# Nanobody substitutions against a Vibrio DUF494 family protein

Target, a DUF494 family protein from Vibrio: MMYAELIDMDDFMLVMTRLGITTDERRDFEYVTSRIEQWLNEASEKDSREFWQTIDDIEEDGILLPDVENIILWSRKLPMAS

Starting nanobody (VHH), numbered sequentially like the target: QVQLVESGGGLVQPGGSLRLSCAASGFSVDDAWLYWVRQAPGKGPEWLSHMSYDGDRRKYTDSVKGRFTISRDNAKNTLYLQMNSLKPDDTAVYYCVAYLIPNISIEYWGQGTQVTVSS

Co-folded model of the target and the binder:
């Protein structure tokens, strides 16, 4: 998937949903980061690898708004991040 | 008050170069996420490049990657866009946009500077 455009929070959450990270309508930093952390704690190694590959692709290809960038930077500091 | 003032636009021939400046006041450029956006007549805004507040992350959309370079000078409190190998399709009004930390929900726009690439 190409991410050559601006990636806002709605775009980011659609990607998360495709990976199987279910959320409600909330978009605040604390909610989204907690959902990612919970999901990663329970994810298989295969699903975790797919998540991080997707994050790498987003960062390589996109212009990201600051709220998306902040979530990604926080997520990379998680203990299970690889 | 927070202000962003773009300058350095003008008329240039295809293949030419321009350096745009965005002078910031009311905040320090190293306290903000900084973006370059352009808008051609009759089109929606196109977000071209950004730089993180610490300057470590710099991104470009595919249409300008390799031709445009984002940079800043903290001492002059100014953001730059170096534009090389300009094409007629680069004709637009160019804006700088800032999101100040920590309240990144507020975006500040300059007035824009016109760039016209024509033979």
């Amino acid at each position: 998937m190409m991410y050559a455009e601006l990636i806002d929070m709605d775009d980011f959450m659609l990607v998360m949903t495709r990976l199987g990270i279910t959320t409600d309508e909330r978009r605040d930093f604390e909610y989204v980061t907690s959902r990612i952390e919970q999901w990663l704690n329970e994810a298989s190694e295969k699903d975790s690898r797919e998540f991080w590959q997707t994050i790498d692709d987003i960062e390589e290809d996109g212009i990201l708004l600051p709220d998306v960038e902040n979530i990604i930077l926080w997520s990379r500091k998680l203990p299970m991040a690889s | 008050q927070v202000q962003l003032v773009e300058s350095g636009g003008g008329l240039v021939q295809p293949g030419g170069s321009l350096r745009l400046s965005c002078a910031a006041s009311g905040f320090s450029v190293d306290d903000a996420w900084l973006y370059w956006v352009r808008q051609a007549p009759g089109k929606g805004p196109e977000w071209l490049s950004h730089m993180s507040y610490d300057g470590d992350r710099r991104k470009y959309t595919d249409s300008v990657k390799g031709r445009f370079t984002i940079s800043r000078d903290n001492a002059k409190n100014t953001l730059y866009l170096q534009m090389n190998s300009l094409k007629p399709d680069d004709t637009a009004v160019y804006y700088c946009v800032a999101y100040l930390i920590p309240n990144i929900s507020i975006e500040y726009w300059g007035q824009g500077t016109q760039v016209t690439v024509s033979s």

All structures and binding outcomes here came from computational prediction, not from measurement.

## The margins of the interface

Trial 1 introduced R57->K and I104->Y into the starting binder, and predicted affinity decreased. Binder R57 had formed salt bridges with target E59 and E69, while I104 had rested on target P66 and D67. The variant could not be placed reliably. Lysine may have been unable to span the acids, or tyrosine may have been too bulky. The starting design remained the incumbent.

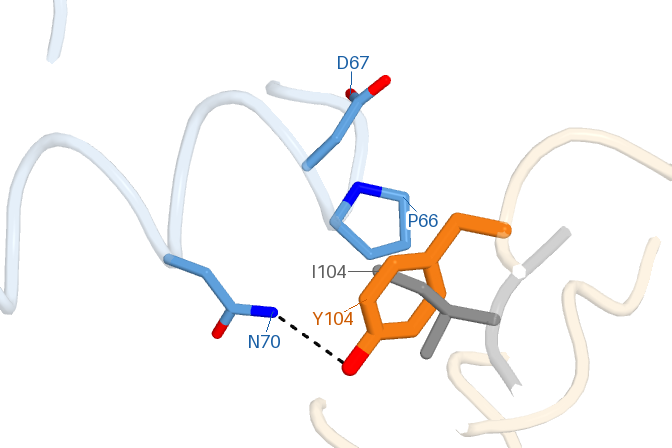
I104->Y near target P66, D67 and N70, with the old side chain gray, the new one orange and target residues blue. In every panel, a dashed line is a polar contact in that particular model; the text goes by what most predictions agree on, which may be fewer bonds.

Trial 2 combined D56->N, R58->K and P102->T, leaving predicted affinity essentially unchanged. None of these binder positions touched the target consistently before or after, which probably explains the tolerance. The substitutions were not retained.

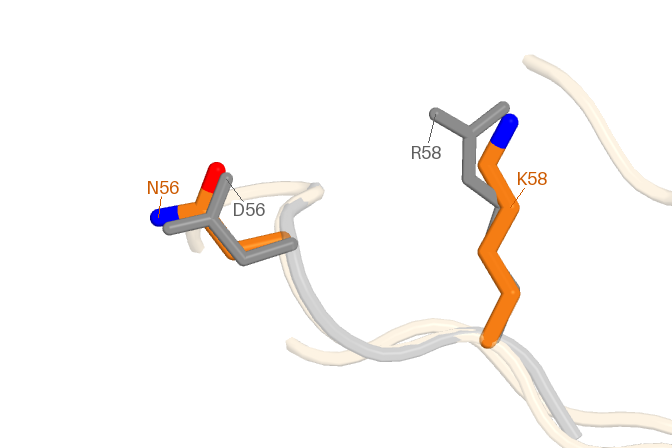
D56->N and R58->K, with no target residue close enough to draw.

## The aromatic residues around target P66

With W33->I, K59->H and Y99->W in trial 3, predicted affinity decreased. Binder W33 and Y99 had both lain against target P66, and binder K59 had hydrogen-bonded to the backbone of target E59. No dependable pose emerged. Aromatic faces pack well against proline, so removing one and enlarging another may have spoiled the fit. The incumbent stood.

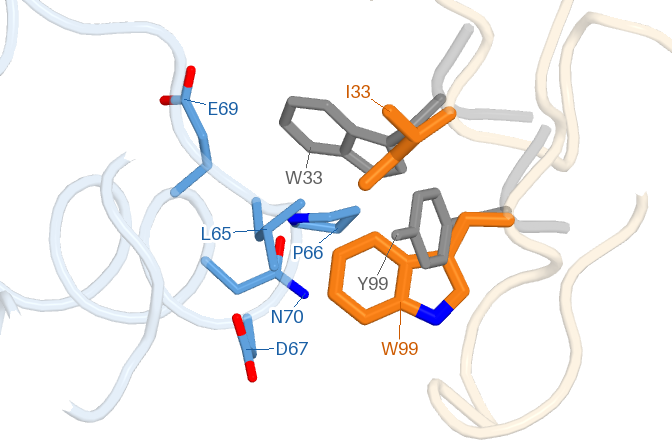
Y99->W and W33->I laid onto the incumbent's pose, near target L65, P66 and E69.

Trial 4 made W33->V, Y99->F and I104->T, and predicted affinity decreased. All three original side chains had touched target P66, and each replacement was smaller. The resulting loss of cover may explain why the binding position became uncertain. The variant was discarded.

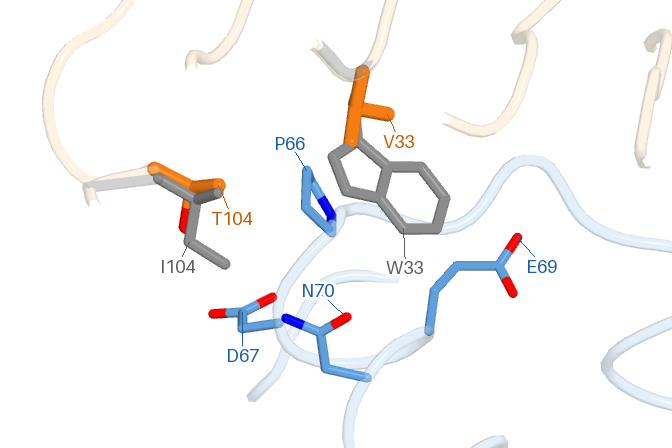
W33->V and I104->T laid onto the incumbent's pose, near target P66, D67 and E69.

In trial 5, Y35->F, R57->I and Y99->F decreased predicted affinity and were dropped. Binder Y35 had lain along target I63 to P66 and hydrogen-bonded to the backbone of target L64. Phenylalanine lacks the hydroxyl for that bond, and isoleucine cannot form the salt bridges of R57. Either loss could have mattered, but the complex was too poorly defined to tell.

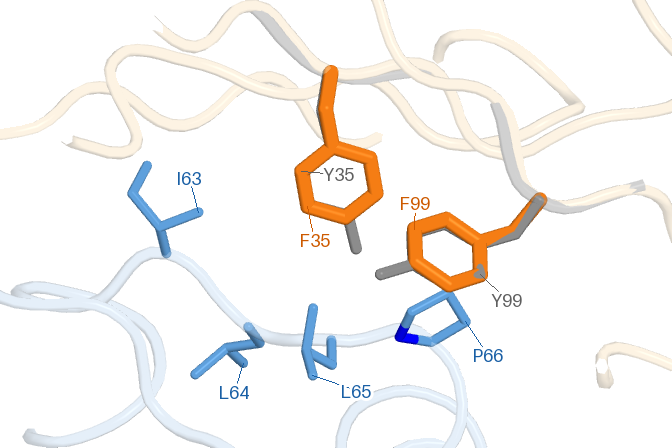
Y35->F and Y99->F laid onto the incumbent's pose, beside target I63, L64, L65 and P66.

## CDR1 and CDR2 along target I63 to L73

Trial 6 paired S52->R with P102->W. Predicted affinity increased, and the variant became the incumbent. Binder S52 had made no stable contact, whereas arginine reached target E69 and formed a salt bridge. Binder R57 gained a hydrogen bond to the backbone of target E59 but left target L73, and binder H50 lost its contacts with target L64 and E69. Because position 102 still made no lasting contact, the new charge pair was the likelier cause, though it was not tested alone.

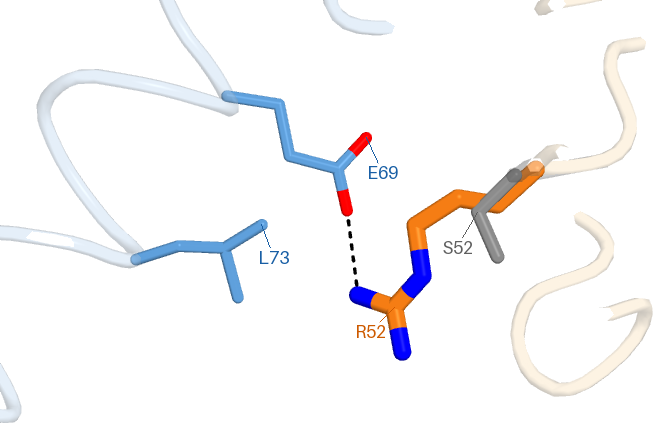
S52->R beside target E69 and L73.

Trial 7 applied W33->L and Y35->W, and predicted affinity decreased sharply. In the incumbent, binder W33 touched target P66 and N70, and Y35 retained its backbone hydrogen bond. The variant had no credible pose and was rejected. Tryptophan may have crowded the target loop around L64, while leucine offered P66 no flat ring.

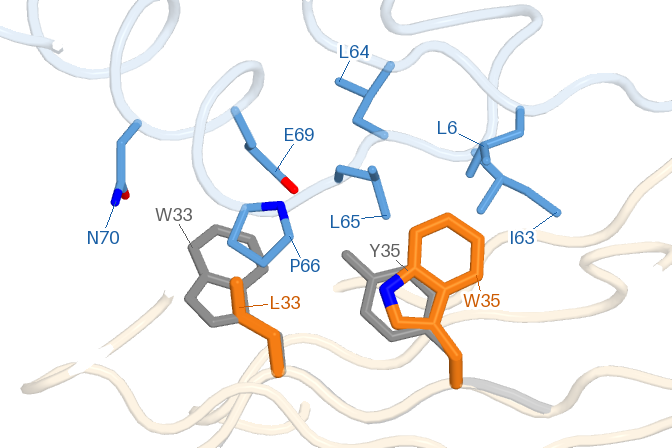
Y35->W and W33->L laid onto the incumbent's pose, near target I63 to P66 and N70.

R52->F, Y53->F and I104->L, tested in trial 8, decreased predicted affinity. Phenylalanine could not preserve the salt bridge from binder R52 to target E69. This seemed a greater disruption than altering Y53, which only grazed target L73, or reshaping I104 against target P66 and D67. No reliable pose was available to confirm this, and the incumbent was kept.

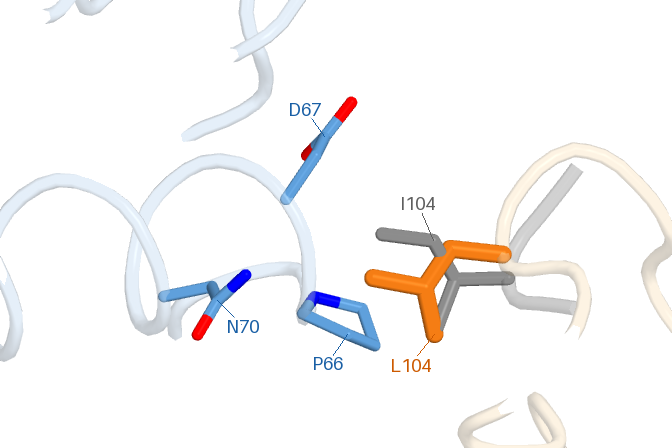
I104->L near target P66, D67 and N70.

Trial 9 brought Y35->I and Y53->K, with a large decrease in predicted affinity and no settled pose. Isoleucine had neither the reach nor the hydroxyl with which binder Y35 engaged the backbone of target L64. Since binder Y53 had been marginal to the interface, position 35 was the more plausible cause. Neither substitution was kept.

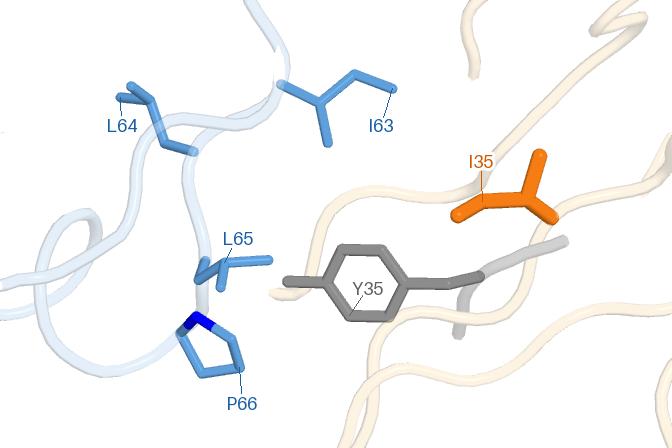
Y35->I beside target I63, L64, L65 and P66.

After W33->Y, R57->Y and I101->V in trial 10, predicted affinity increased, and all three were carried forward. Binder Y33 kept a ring against target P66 and added a hydrogen bond to target N70. Y57 gave up the arginine's salt bridge and backbone hydrogen bond, only brushing target E59, L64 and E69, but binder H50 recovered its hydrogen bond to E69. Position 101 made no steady contact. With binder R52 already pairing with target E69, the charge at position 57 may have become dispensable.

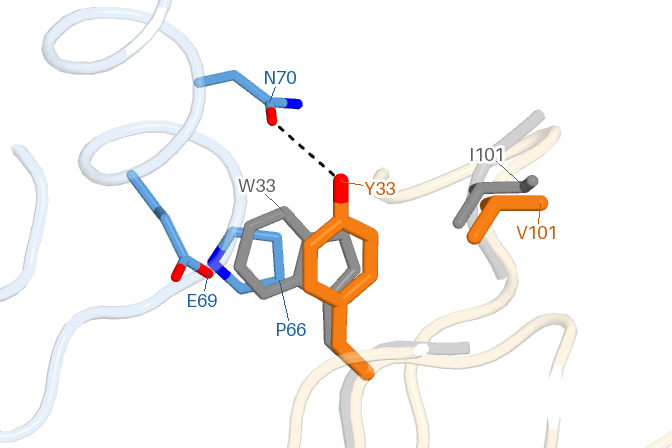
W33->Y and I101->V, with target P66, E69 and N70.

## Peripheral positions and the polar contacts

Trial 11 comprised D30->S, D56->G and E107->P. Predicted affinity increased, making this the incumbent. None of these binder positions contacted the target steadily in either design. Elsewhere, binder R52 gained a hydrogen bond to target N70, and binder K59 lost one to the backbone of target E60. Removing three acidic side chains may have eased repulsion from the acidic target, although altered loop shape was also possible.

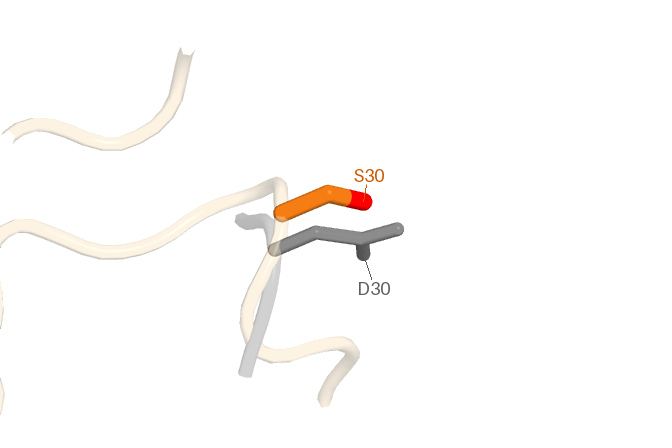
D30->S, with no target residue near enough to show.

In trial 12, Y33->F, H50->K and Y99->L produced a steep decrease in predicted affinity and were set aside. Binder Y33 had hydrogen-bonded to target N70, H50 had done so to target E69, and Y99 had covered target L65 and P66. The variant could not be positioned with confidence. Lysine's favorable charge apparently did not make up for losing a hydroxyl and two rings.

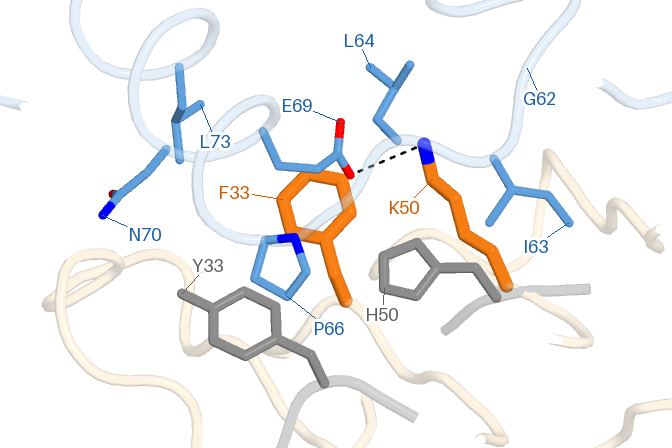
H50->K and Y33->F near target L64, P66, E69 and N70.

Trial 13 tested R52->K, K59->Y and I104->N. Predicted affinity decreased greatly, so the incumbent stayed. Binder R52 had engaged target E69, N70 and L73 together, which lysine's smaller charged group might not manage. The other substitutions replaced a hydrogen-bond donor to the backbone of target E59 and put a polar side chain by target P66. With the pose unresolved, these effects could not be separated.

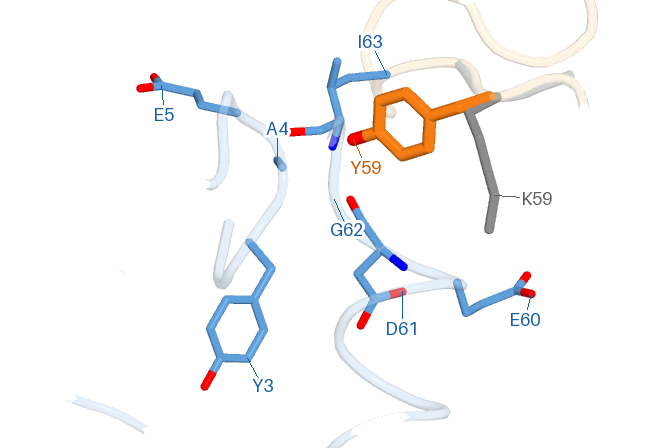
K59->Y laid onto the incumbent's pose, near target A4, E60, D61 and I63.

The single substitution R58->I in trial 14 increased predicted affinity and was adopted. Neither side chain contacted the target consistently, so the effect appeared indirect. Binder W47 gained packing against target I63, and binder Y57 against target L64. However, binder K59 lost its hydrogen bond to the backbone of target E59, and binder D62 approached the like-charged target D61. Isoleucine favors extended backbones and may have settled the strand carrying Y57.

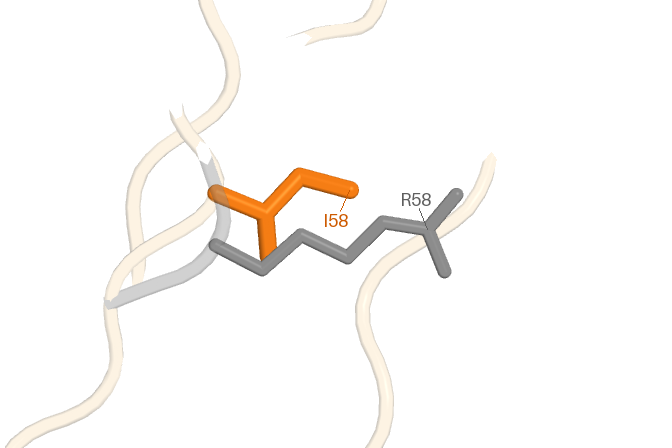
R58->I, with no target residue within drawing range.

## CDR2 across target E59, E69 and L73

Trial 15 made Y57->L alone, and predicted affinity decreased. In the incumbent, binder Y57 hydrogen-bonded to target E59 and lay against target L64, E69 and L73. Leucine kept only the contacts with E69 and L73, and binder R52 lost its hydrogen bond to target N70. Binder K59 regained its backbone bond and binder D62 moved clear of target D61, but these changes did not compensate. Tyrosine was retained, its length and polar tip apparently suiting this mixed surface.

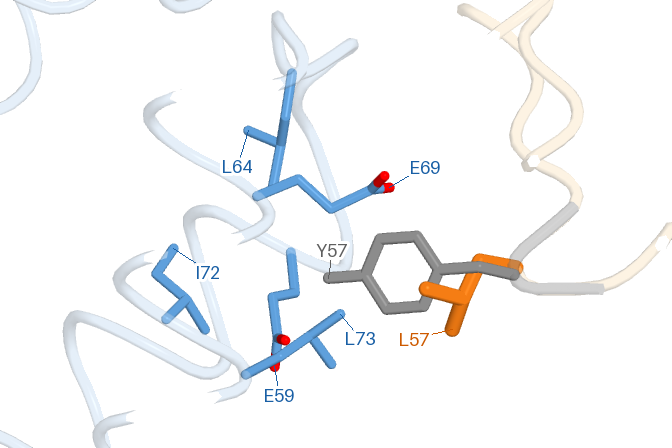
Y57->L among target E59, L64, E69 and L73.

Y35->R, R52->Y and Y57->K followed in trial 16, and predicted affinity decreased markedly. They placed a charge beside the nonpolar target residues I63 to P66, removed the arginine paired with target E69, and took away the ring on target L64 and L73. No trustworthy pose resulted, suggesting that positive charge helped only in particular places. The incumbent was unchanged.

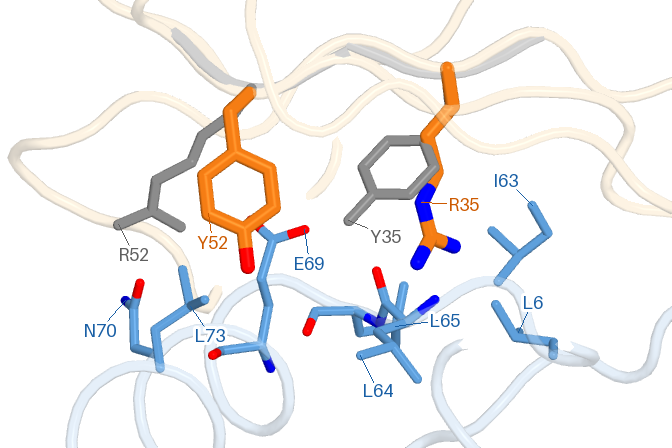
Y35->R and R52->Y laid onto the incumbent's pose, near target I63, L64, E69 and N70.

Trial 17 combined Y35->P, R52->V and Y99->R, giving a large decrease in predicted affinity and an indeterminate pose. Proline could not bond to the backbone of target L64 and may have distorted the binder's strand. Valine could not pair with target E69, and arginine brought charge to target L65 and P66. The variant was not kept.

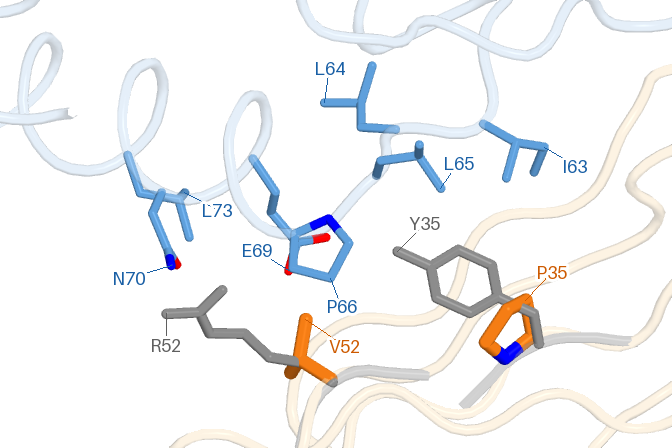
Y35->P and R52->V laid onto the incumbent's pose, near target L64, P66, E69 and N70.

With R52->G and Y57->F in trial 18, predicted affinity decreased steeply, and the incumbent stood. Glycine removed the side chain that had engaged target E69, N70 and L73, while phenylalanine lacked the hydroxyl that had bonded to target E59. The pose became uncertain. Because Y57->L had lost that hydroxyl yet remained placeable, losing R52 probably contributed.

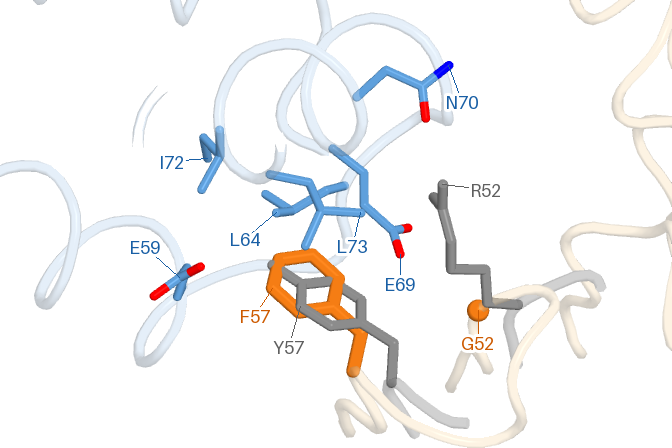
Y57->F and R52->G near target E59, E69, N70 and L73.

Trial 19 introduced Y57->F, K59->R and I104->Q, and predicted affinity decreased sharply. Binder K59 had only skimmed target E59 and I63. The likelier costs were the missing hydroxyl at position 57 and a polar replacement for I104 against target P66, although no reliable pose was obtained to check this. The variant was rejected.

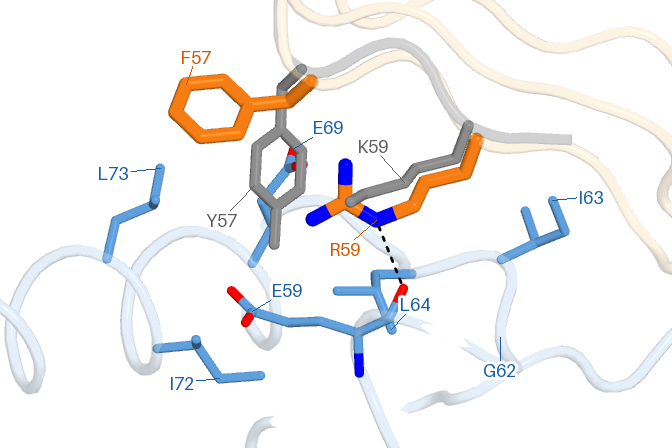
Y57->F and K59->R near target E59, I63, L64 and E69.

## The interface as a whole

The best design was the incumbent from trial 14, carrying D30->S, W33->Y, S52->R, D56->G, R57->Y, R58->I, I101->V, P102->W and E107->P. Its predicted affinity was far higher than that of the starting binder, and its interface was modelled with moderate confidence.

Final sequence: QVQLVESGGGLVQPGGSLRLSCAASGFSVSDAYLYWVRQAPGKGPEWLSHMRYDGGYIKYTDSVKGRFTISRDNAKNTLYLQMNSLKPDDTAVYYCVAYLVWNISIPYWGQGTQVTVSS

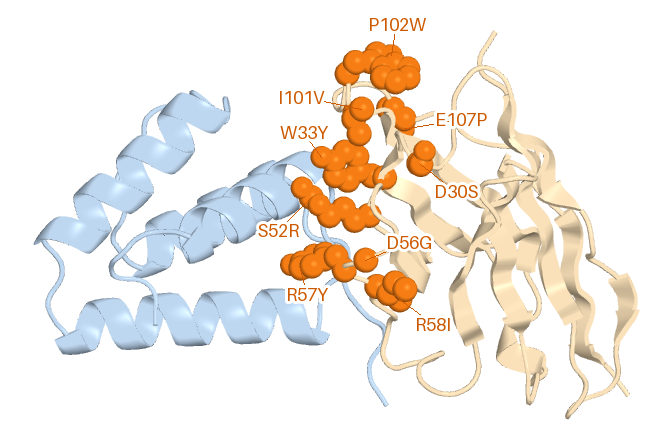
The final complex, with the target pale blue, the binder pale orange and side chains that differ from the start as orange spheres.

The predictions favored aromatic and nonpolar cover over target I63 to P66. Binder Y35 lay along this stretch and hydrogen-bonded to the backbone of target L64. Binder Y33, Y99 and I104 surrounded target P66, and framework W47 met target L6, I63 and L65. Every variant altering Y35, Y99 or I104 had lower predicted affinity, although each also carried other substitutions.

Around target E59, E69 and N70, the predictions favored well-placed polar groups. These were arginine at binder position 52 for E69 and N70, histidine at 50 for E69, and tyrosine at 33 for N70. Tyrosine at 57 both bonded to target E59 and packed against target L64 and L73, and it outperformed leucine in a direct comparison. Away from the contacts, isoleucine at 58 and fewer acidic residues were preferred.

The predictions argued against small aliphatic residues at 33, polar residues at 104, charge over the nonpolar stretch, removal of the hydrogen-bonding tyrosine hydroxyls, and replacement of R52, even by lysine. Most of this evidence came from combined substitutions, so it supported the overall pattern more firmly than any single position.